The target is a ribosomal protein eL8/eL30/eS12/Gadd45 domain-containing protein from Pleistophoridae.

Target sequence: MTEQVYAPIIDDTFTLKDAITQVLKISSSNNKLKCGIRQVTKTLLRSDAKMVFISKEIDDKYRAVVVGLSKKSGVPVVVIESGDELADMAQLGRTTLADVKKMPKCSAVAVTDFVKHSVGRTYIEQMMSKGKLGMVE

Starting minibinder sequence: SDDWFTRMMEVAGSGEFMRLGAEMMDIEDEPSKAERIRRGKRLLRQIPESEPELRQIVREEIEIMEAQ

Folding the sequences together gives this model.
Amino acid sequence: MTEQVYAPIIDDTFTLKDAITQVLKISSSNNKLKCGIRQVTKTLLRSDAKMVFISKEIDDKYRAVVVGLSKKSGVPVVVIESGDELADMAQLGRTTLADVKKMPKCSAVAVTDFVKHSVGRTYIEQMMSKGKLGMVE
Amino acid sequence: SDDWFTRMMEVAGSGEFMRLGAEMMDIEDEPSKAERIRRGKRLLRQIPESEPELRQIVREEIEIMEAQ
Repeated sequence: MTEQVYAPIIDDTFTLKDAITQVLKISSSNNKLKCGIRQVTKTLLRSDAKMVFISKEIDDKYRAVVVGLSKKSGVPVVVIESGDELADMAQLGRTTLADVKKMPKCSAVAVTDFVKHSVGRTYIEQMMSKGKLGMVE
Repeated sequence: SDDWFTRMMEVAGSGEFMRLGAEMMDIEDEPSKAERIRRGKRLLRQIPESEPELRQIVREEIEIMEAQ
């Protein structure tokens, strides 16, 4: 695998939300995205998760399960402000002119495979390393 | 019961749910009926008598597995 040199974020319109949307779109388009607390929990139990996203609106008991399993597996957990925003980011990866479907609402999403390098993935990793990404501790 | 995941989450403390829920999901994925039942009964024995709602949830799932 060839490691890409970090590209600077030159365009002032590329945001963290754009980065997350890009990562989720790539994984979703390749059937590597799991949505919903049950599927995310199963993915974590099988050690298949690479990164987990939850909304602040997640039920506290669901949050405790996801966070606990993620800590055991060394899987980063990213916090999104709302479930609507998380669902929108996951749905934005599925745009077709003739067959627009809404993803089911979900308060938790797991990436099982990033599939390929992307500017969005690099952006997220940089923000995590700088402590500038809402993370569950 | 049809939805042990939701029921268990409602009645368990978060640490208990992490342990019990994870094991229940793993049991569901076991392809051997006999092994699912054996693991379910073992899990039931680990739940203290002071948690009758949790015990009932697991007991009902074992009954479902036995009827399959």

Every structure and every effect on binding described here comes from computational prediction, not measurement.

The first mutant changes the binder's tryptophan 4 to leucine and aspartate 29 to tyrosine. Trp4 grazes target Arg38, while Asp29 forms salt bridges with target Lys42 and Arg46. What is the predicted consequence for binding?

Decline. The mutant has no reliable placement on the target. Tyrosine cannot replace the negative charge facing two basic residues, a plausible cause, though Leu4 may contribute.

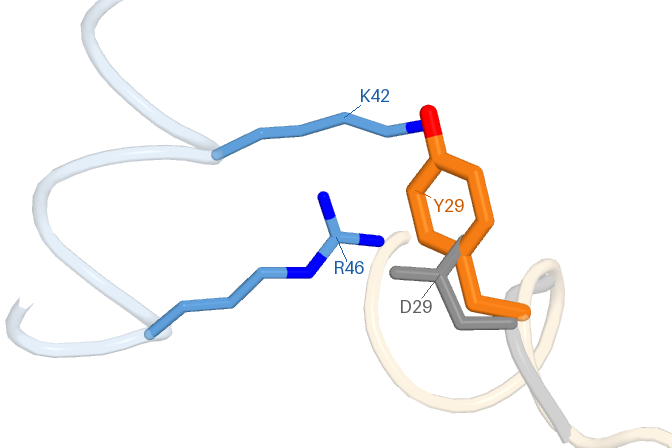
Aspartate 29 to tyrosine, laid onto the parent's pose near target Lys42 and Arg46, with the old side chain gray, the new one orange and target residues blue. These views use one predicted model apiece and draw its polar contacts as dashes; some don't hold up in repeat predictions, and the text doesn't count them.

Binder Ala12 makes no lasting target contact, and Glu28 forms a salt bridge with target Arg38. Should alanine 12 to histidine with glutamate 28 to asparagine be avoided?

Yes, predicted binding drops, and the binding position becomes uncertain. Shorter, neutral asparagine probably gives up the attraction to Arg38, but its effect cannot be separated from the histidine's.

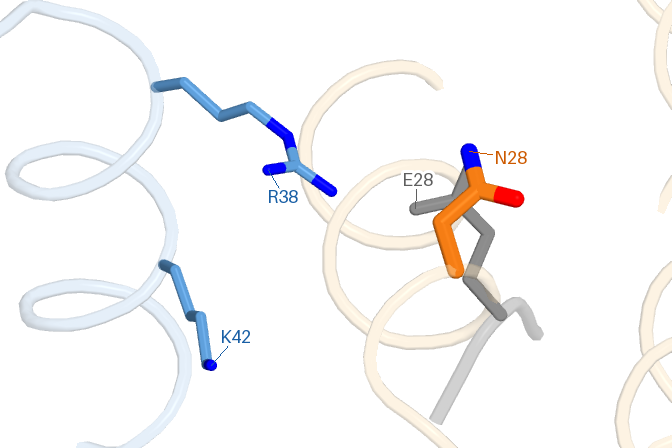
Glutamate 28 to asparagine, with target Arg38 and Lys42.

Met25, in the binder's second helix, rests against target Thr41, Lys42 and Leu45. Does methionine 25 to aspartate reduce binding?

Yes, it is predicted to, and no convincing complex emerges. Although basic residues lie nearby, this position seems to need a nonpolar side chain long enough to cover Leu45 and the carbon stem of Lys42.

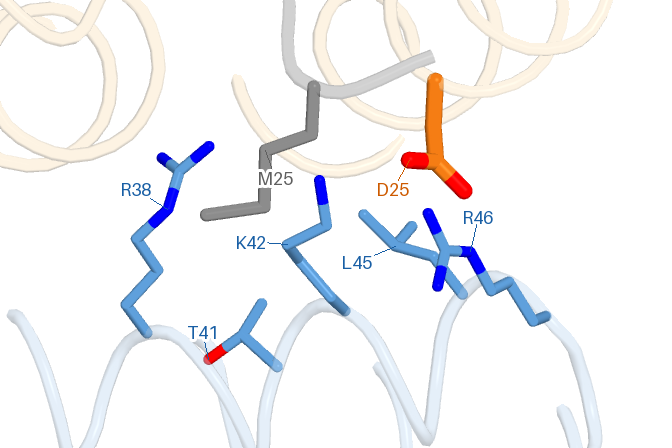
Methionine 25 to aspartate, with target Arg38, Thr41, Lys42, Leu45 and Arg46.

Phe5, in the binder's first helix, lies against target Ile37 and Arg38. Ser14 has no steady partner, and Ala22 brushes target Leu45. With phenylalanine 5 to leucine, serine 14 to glutamate and alanine 22 to threonine, how does binding compare with the parent sequence?

It is predicted to be tighter, and this mutant becomes the parent sequence. Leu5 contacts target Arg38, Thr41 and Lys42, Glu14 reaches target Gly68, and Thr22 still only brushes Leu45. Binder Asp2 gains a salt bridge to Lys42, while Thr6 and Met9 meet Arg38 and Ile37, respectively. The first helix may sit better, though no single substitution can be credited.

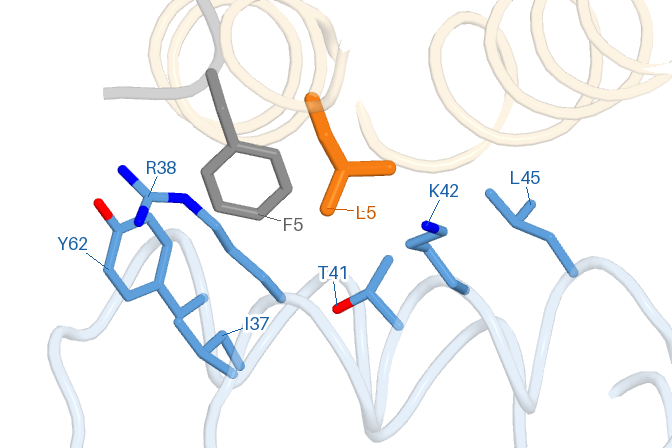
Phenylalanine 5 to leucine, with target Ile37, Arg38, Thr41 and Lys42.

Binder Leu5 and Glu14 hold those contacts, and Met9 spans target Ile37, Thr41, Tyr62 and Val65. Do leucine 5 to alanine, methionine 9 to isoleucine and glutamate 14 to valine make a better or a worse binder?

A worse one, by prediction. The binder shifts: Ala5 keeps only Arg38, Ile9 meets target Lys61, Tyr62 and Val65, and Val14 meets Lys61 and Val65. Small alanine and branched isoleucine may lack the reach to cover the surface around Thr41.

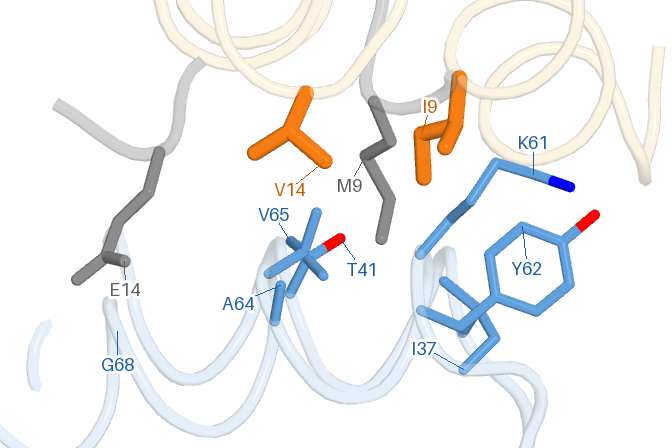
Methionine 9 to isoleucine and glutamate 14 to valine, with target Ile37, Thr41, Lys61, Tyr62, Val65 and Gly68.

Binder Glu10 has a backbone hydrogen bond with target Lys61 and both hydrogen-bonds to and leans on target Tyr62. Glu14 touches target Gly68, and Gly21 skims target Leu45. If the parent sequence acquires glutamate 10 to proline, glutamate 14 to leucine and glycine 21 to leucine, which way does binding move?

Sharply downward, the prediction says. In a displaced pose, Pro10 scarcely reaches Lys61, Leu14 meets target Ala64, and Leu21 meets target Thr41 and Val65. Proline may disturb the first helix, and bulk replacing glycine may push the binder out of position.

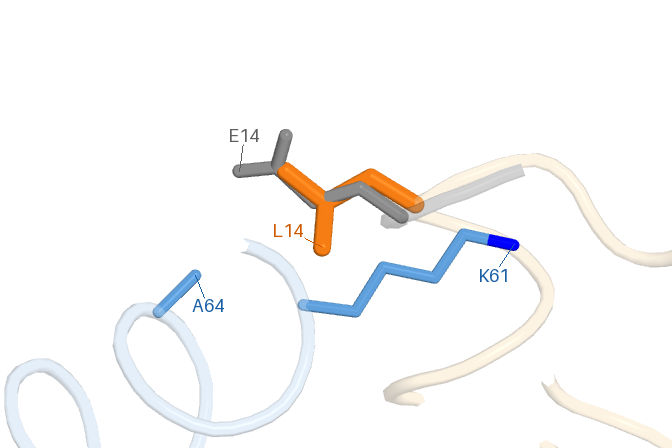
Glutamate 14 to leucine, with the old binder laid onto the new pose near target Lys61 and Ala64.

Binder Leu5 sits against target Arg38, Thr41 and Lys42. What verdict describes the predicted effect of leucine 5 to phenylalanine alone?

Decline. The ring touches target Ile37, Arg38 and Thr41. Binder Glu28 regains its bridge to Arg38, but the contacts that Asp2, Thr6 and Met9 gained earlier disappear. In this sequence, leucine seems to accommodate its neighbors better.

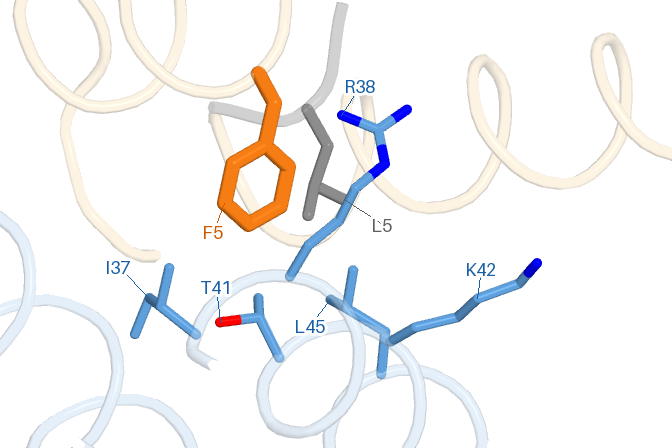
Leucine 5 to phenylalanine, with target Ile37, Arg38, Thr41, Lys42 and Leu45.

Binder Leu5 and Met9 flank target Thr41, and Glu10 engages target Lys61 and Tyr62. Should the combination of leucine 5 to glutamate, methionine 9 to tryptophan and glutamate 10 to arginine be avoided?

Yes, predicted binding falls steeply, with no dependable pose. A charge at 5 and a large ring at 9 could both spoil the nonpolar fit, though this mutant cannot apportion the loss.

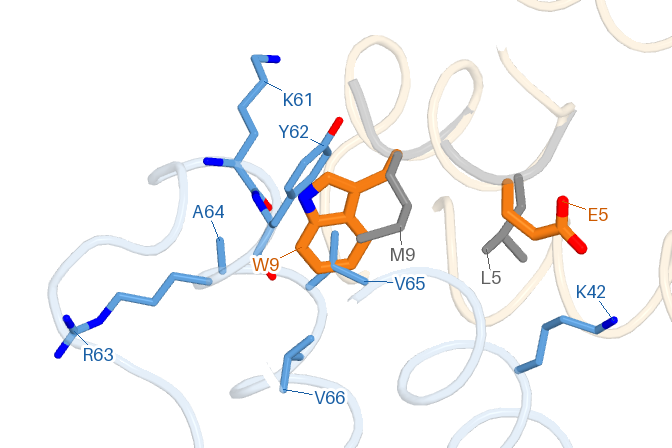
Methionine 9 to tryptophan and leucine 5 to glutamate, laid onto the parent's pose near target Lys42, Lys61, Tyr62 and Val65.

Binder Glu10 hydrogen-bonds with target Lys61 and Tyr62. Does glutamate 10 to arginine, on its own, reduce binding?

No, predicted binding increases, and Arg10 joins the parent sequence. It keeps those bonds and adds a salt bridge to target Asp59, although binder Asp2 and Thr6 lose their holds on target Lys42 and Arg38. Removing a negative charge near Asp59 probably helps, and the previous loss now points toward positions 5 and 9.

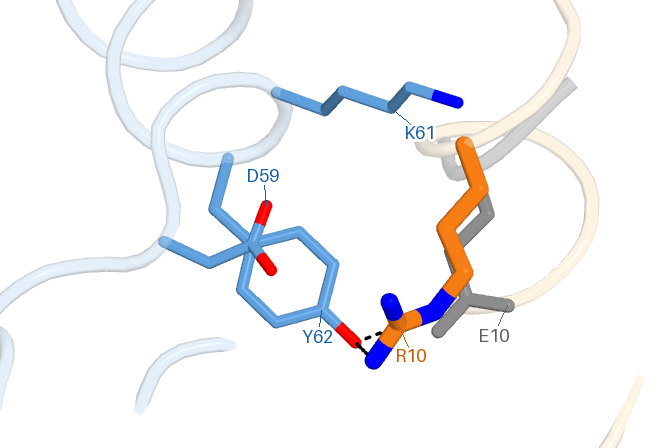
Glutamate 10 to arginine, with target Asp59, Lys61 and Tyr62.

Binder Asp3 has no regular target contact, and Glu14 lies against target Gly68. How does a mutant with aspartate 3 to tyrosine and glutamate 14 to aspartate bind relative to the parent sequence?

Much more weakly, according to the prediction. Tyr3 meets target Lys61 and Asp14 forms a salt bridge with target Lys72, but the binder moves, separating Leu5 from target Lys42 and Met9 from target Ile37. The new contacts apparently fail to compensate for the old fit.

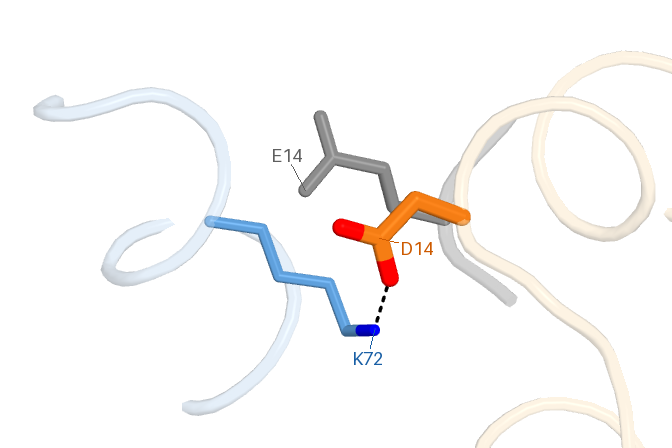
Glutamate 14 to aspartate, with the old binder laid onto the new pose near target Lys72.

Binder Leu5 still contacts target Arg38, Thr41 and Lys42. With Arg10 present, does leucine 5 to phenylalanine give a better or a worse binder?

A far worse one is predicted. Phe5 touches Arg38 and Thr41, while binder Arg10 loses its bridge to target Asp59 and Phe17 leaves target Leu45. The ring may change how the helices sit, with effects well beyond its own position.

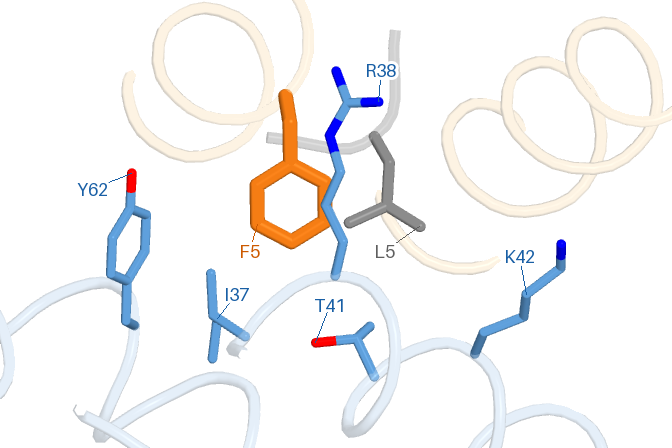
Leucine 5 to phenylalanine, with target Ile37, Arg38, Thr41, Lys42 and Tyr62.

Binder Met25 now lies along target Lys42, Leu45 and Arg46. Where would methionine 25 to phenylalanine take binding?

Upward, by prediction, so Phe25 is carried forward. It covers target Arg38, Lys42 and Leu45. Binder Met18 gains Leu45, Asp26 bridges to Arg46, and Thr6 hydrogen-bonds to target Tyr62, while Leu5 loses Thr41 and Lys42. A broad ring likely suits the leucine and the carbon stems of the basic residues.

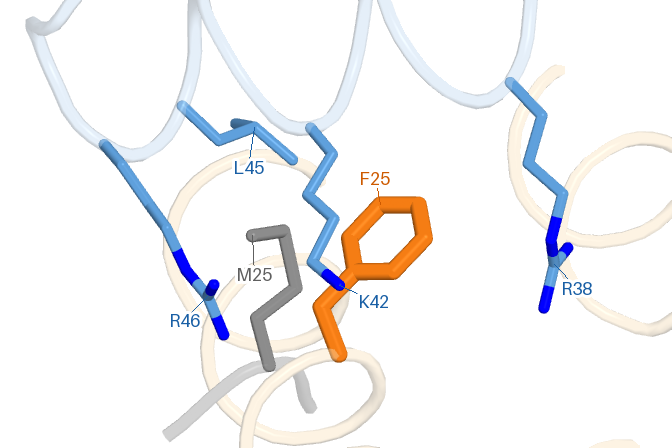
Methionine 25 to phenylalanine, with target Arg38, Lys42, Leu45 and Arg46.

Binder Phe25 covers that patch, and Asp29 pairs with target Lys42 and Arg46. What is predicted for phenylalanine 25 to lysine with aspartate 29 to lysine?

Decline, and a large one, leaving no trustworthy pose. The pair removes a ring and an acid and presents positive charges to an already positive surface, so repulsion probably compounds the lost contacts.

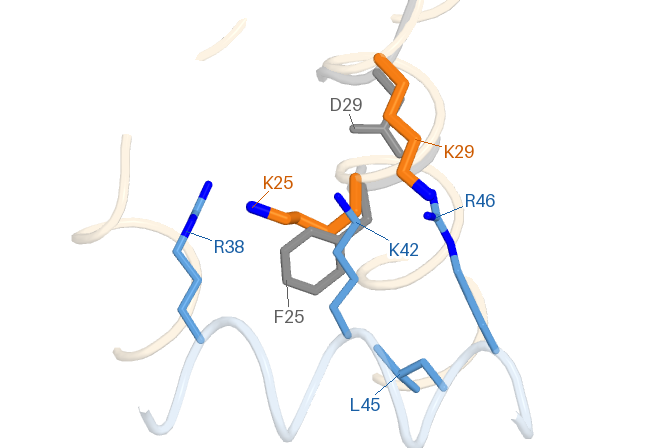
Phenylalanine 25 to lysine and aspartate 29 to lysine, laid onto the parent's pose near target Arg38, Lys42, Leu45 and Arg46.

In the current parent sequence, binder Leu5 rests only on target Arg38, and Arg10 only on target Lys61. Should leucine 5 to phenylalanine with arginine 10 to methionine be avoided?

No, the pair boosts predicted binding, and both are kept. Phe5 reaches target Ile37, Arg38 and Thr41, and Met10 lies against Lys61, though binder Thr6 loses its hydrogen bond to target Tyr62. With Phe25 present, leucine has few contacts left to lose, which may make the ring acceptable, but its own contribution is unresolved.

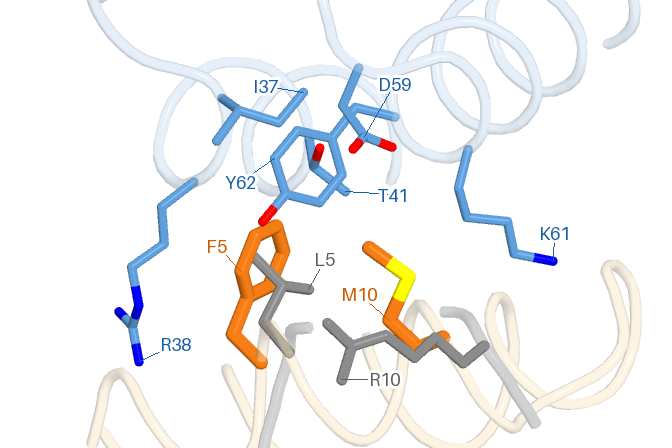
Leucine 5 to phenylalanine and arginine 10 to methionine, with target Ile37, Arg38, Thr41, Asp59, Lys61 and Tyr62.

Binder Phe25 contacts target Arg38, Lys42 and Leu45. Does phenylalanine 25 to asparagine reduce binding?

Yes, in the prediction it does. Asn25 hydrogen-bonds to the side chain and backbone of Lys42, but binder Met18 loses Leu45, and Phe5 trades target Ile37 and Arg38 for Lys42 and Leu45. Hydrogen bonds seem a poor replacement for nonpolar coverage here.

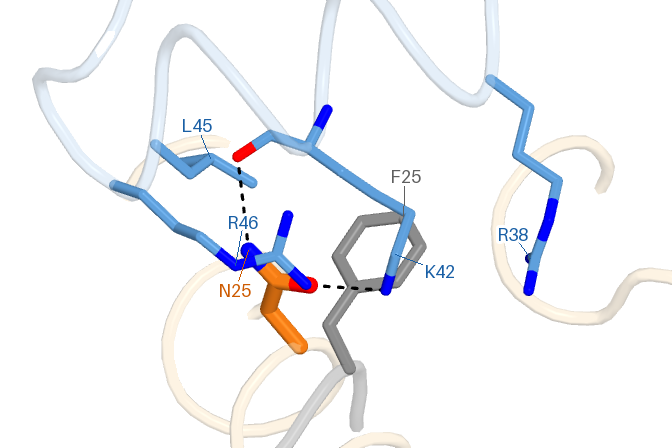
Phenylalanine 25 to asparagine, with target Arg38, Lys42, Leu45 and Arg46.

Binder Met10 leans on target Lys61. How does methionine 10 to arginine compare with the parent sequence?

It is expected to bind more weakly. Arg10 hardly touches Lys61 and makes no bridge to target Asp59. Without that partner, a positive charge probably suits the neighboring lysine less than methionine does, which suggests Met10 contributes to the earlier paired gain.

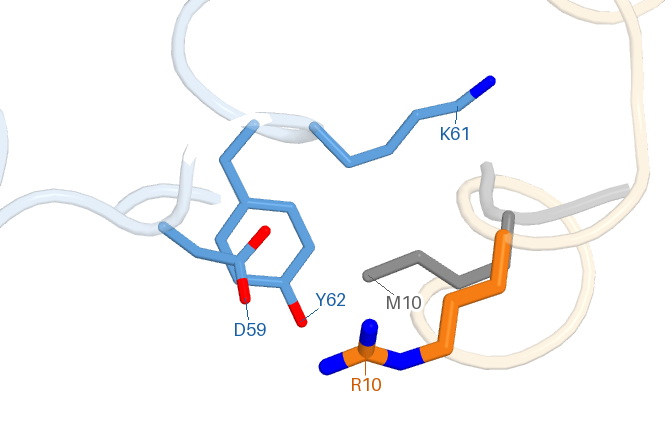
Methionine 10 to arginine, with target Asp59, Lys61 and Tyr62.

Binder Thr22 makes only glancing contact with target Leu45. Does threonine 22 to glutamine make a better or a worse binder?

A worse one, as modelled. Gln22 hydrogen-bonds to the backbone of Leu45, and binder Ala12 gains a backbone hydrogen bond with target Lys61. These contacts do not explain the decline.

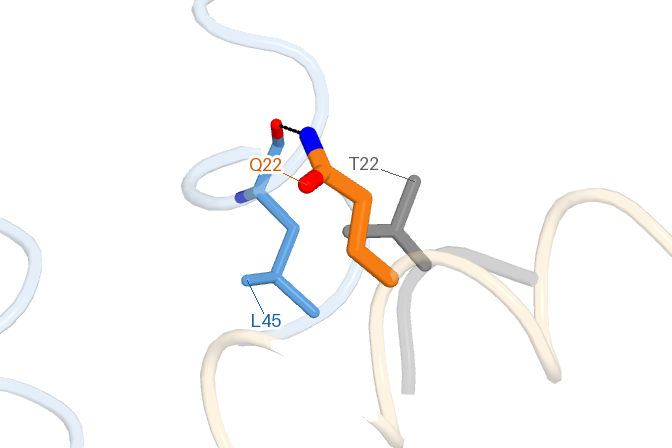
Threonine 22 to glutamine, with target Leu45.

Which design comes out best overall?

It is the one carrying Met10, Glu14, Thr22 and Phe25, with the original Phe5 restored. Its interface is confidently modelled, and it is predicted to bind far better than the starting design.

Final sequence: SDDWFTRMMMVAGEGEFMRLGTEMFDIEDEPSKAERIRRGKRLLRQIPESEPELRQIVREEIEIMEAQ

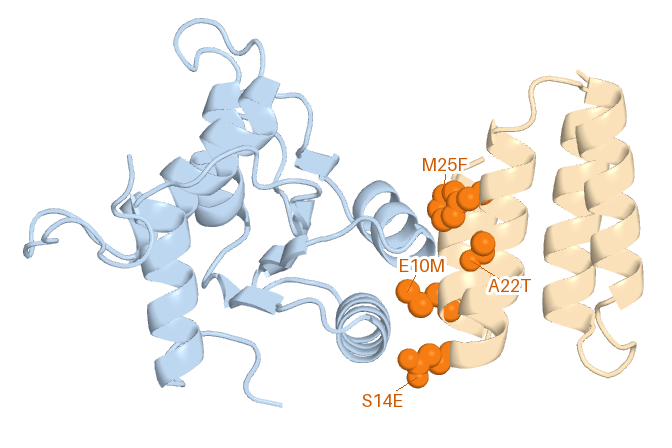
The whole final complex, with the target pale blue, the binder pale orange and side chains that differ from the start as orange spheres.

What does this target want from a binder?

The predictions favor nonpolar side chains across its helices. Binder Phe25 covers target Arg38, Lys42 and Leu45, and outperforms methionine or a small polar residue. Met9, Phe17 and Met18 together cover target Thr41, Leu45, Tyr62, Val65 and Leu69. Position 5 takes leucine or phenylalanine near target Arg38, depending on the surrounding sequence. Position 10 favors methionine against target Lys61 in the final setting, with arginine helpful in an earlier one where it reaches Asp59.

They also favor acids around this core: binder Asp2 and Glu28 facing target Arg38, Asp26 facing Arg46, and Asp29 facing Lys42 and Arg46. Glu14 rests against target Lys72, and every mutant replacing it fares worse, though always alongside other substitutions.

The predictions disfavor charged or small polar residues at 25. From combined substitutions, they also caution against removing the acids at 28 and 29, shrinking or charging position 5, replacing Met9, and placing proline at 10 or bulk at 21. An added hydrogen bond or salt bridge is no guarantee of better predicted binding, especially when the nonpolar fit suffers.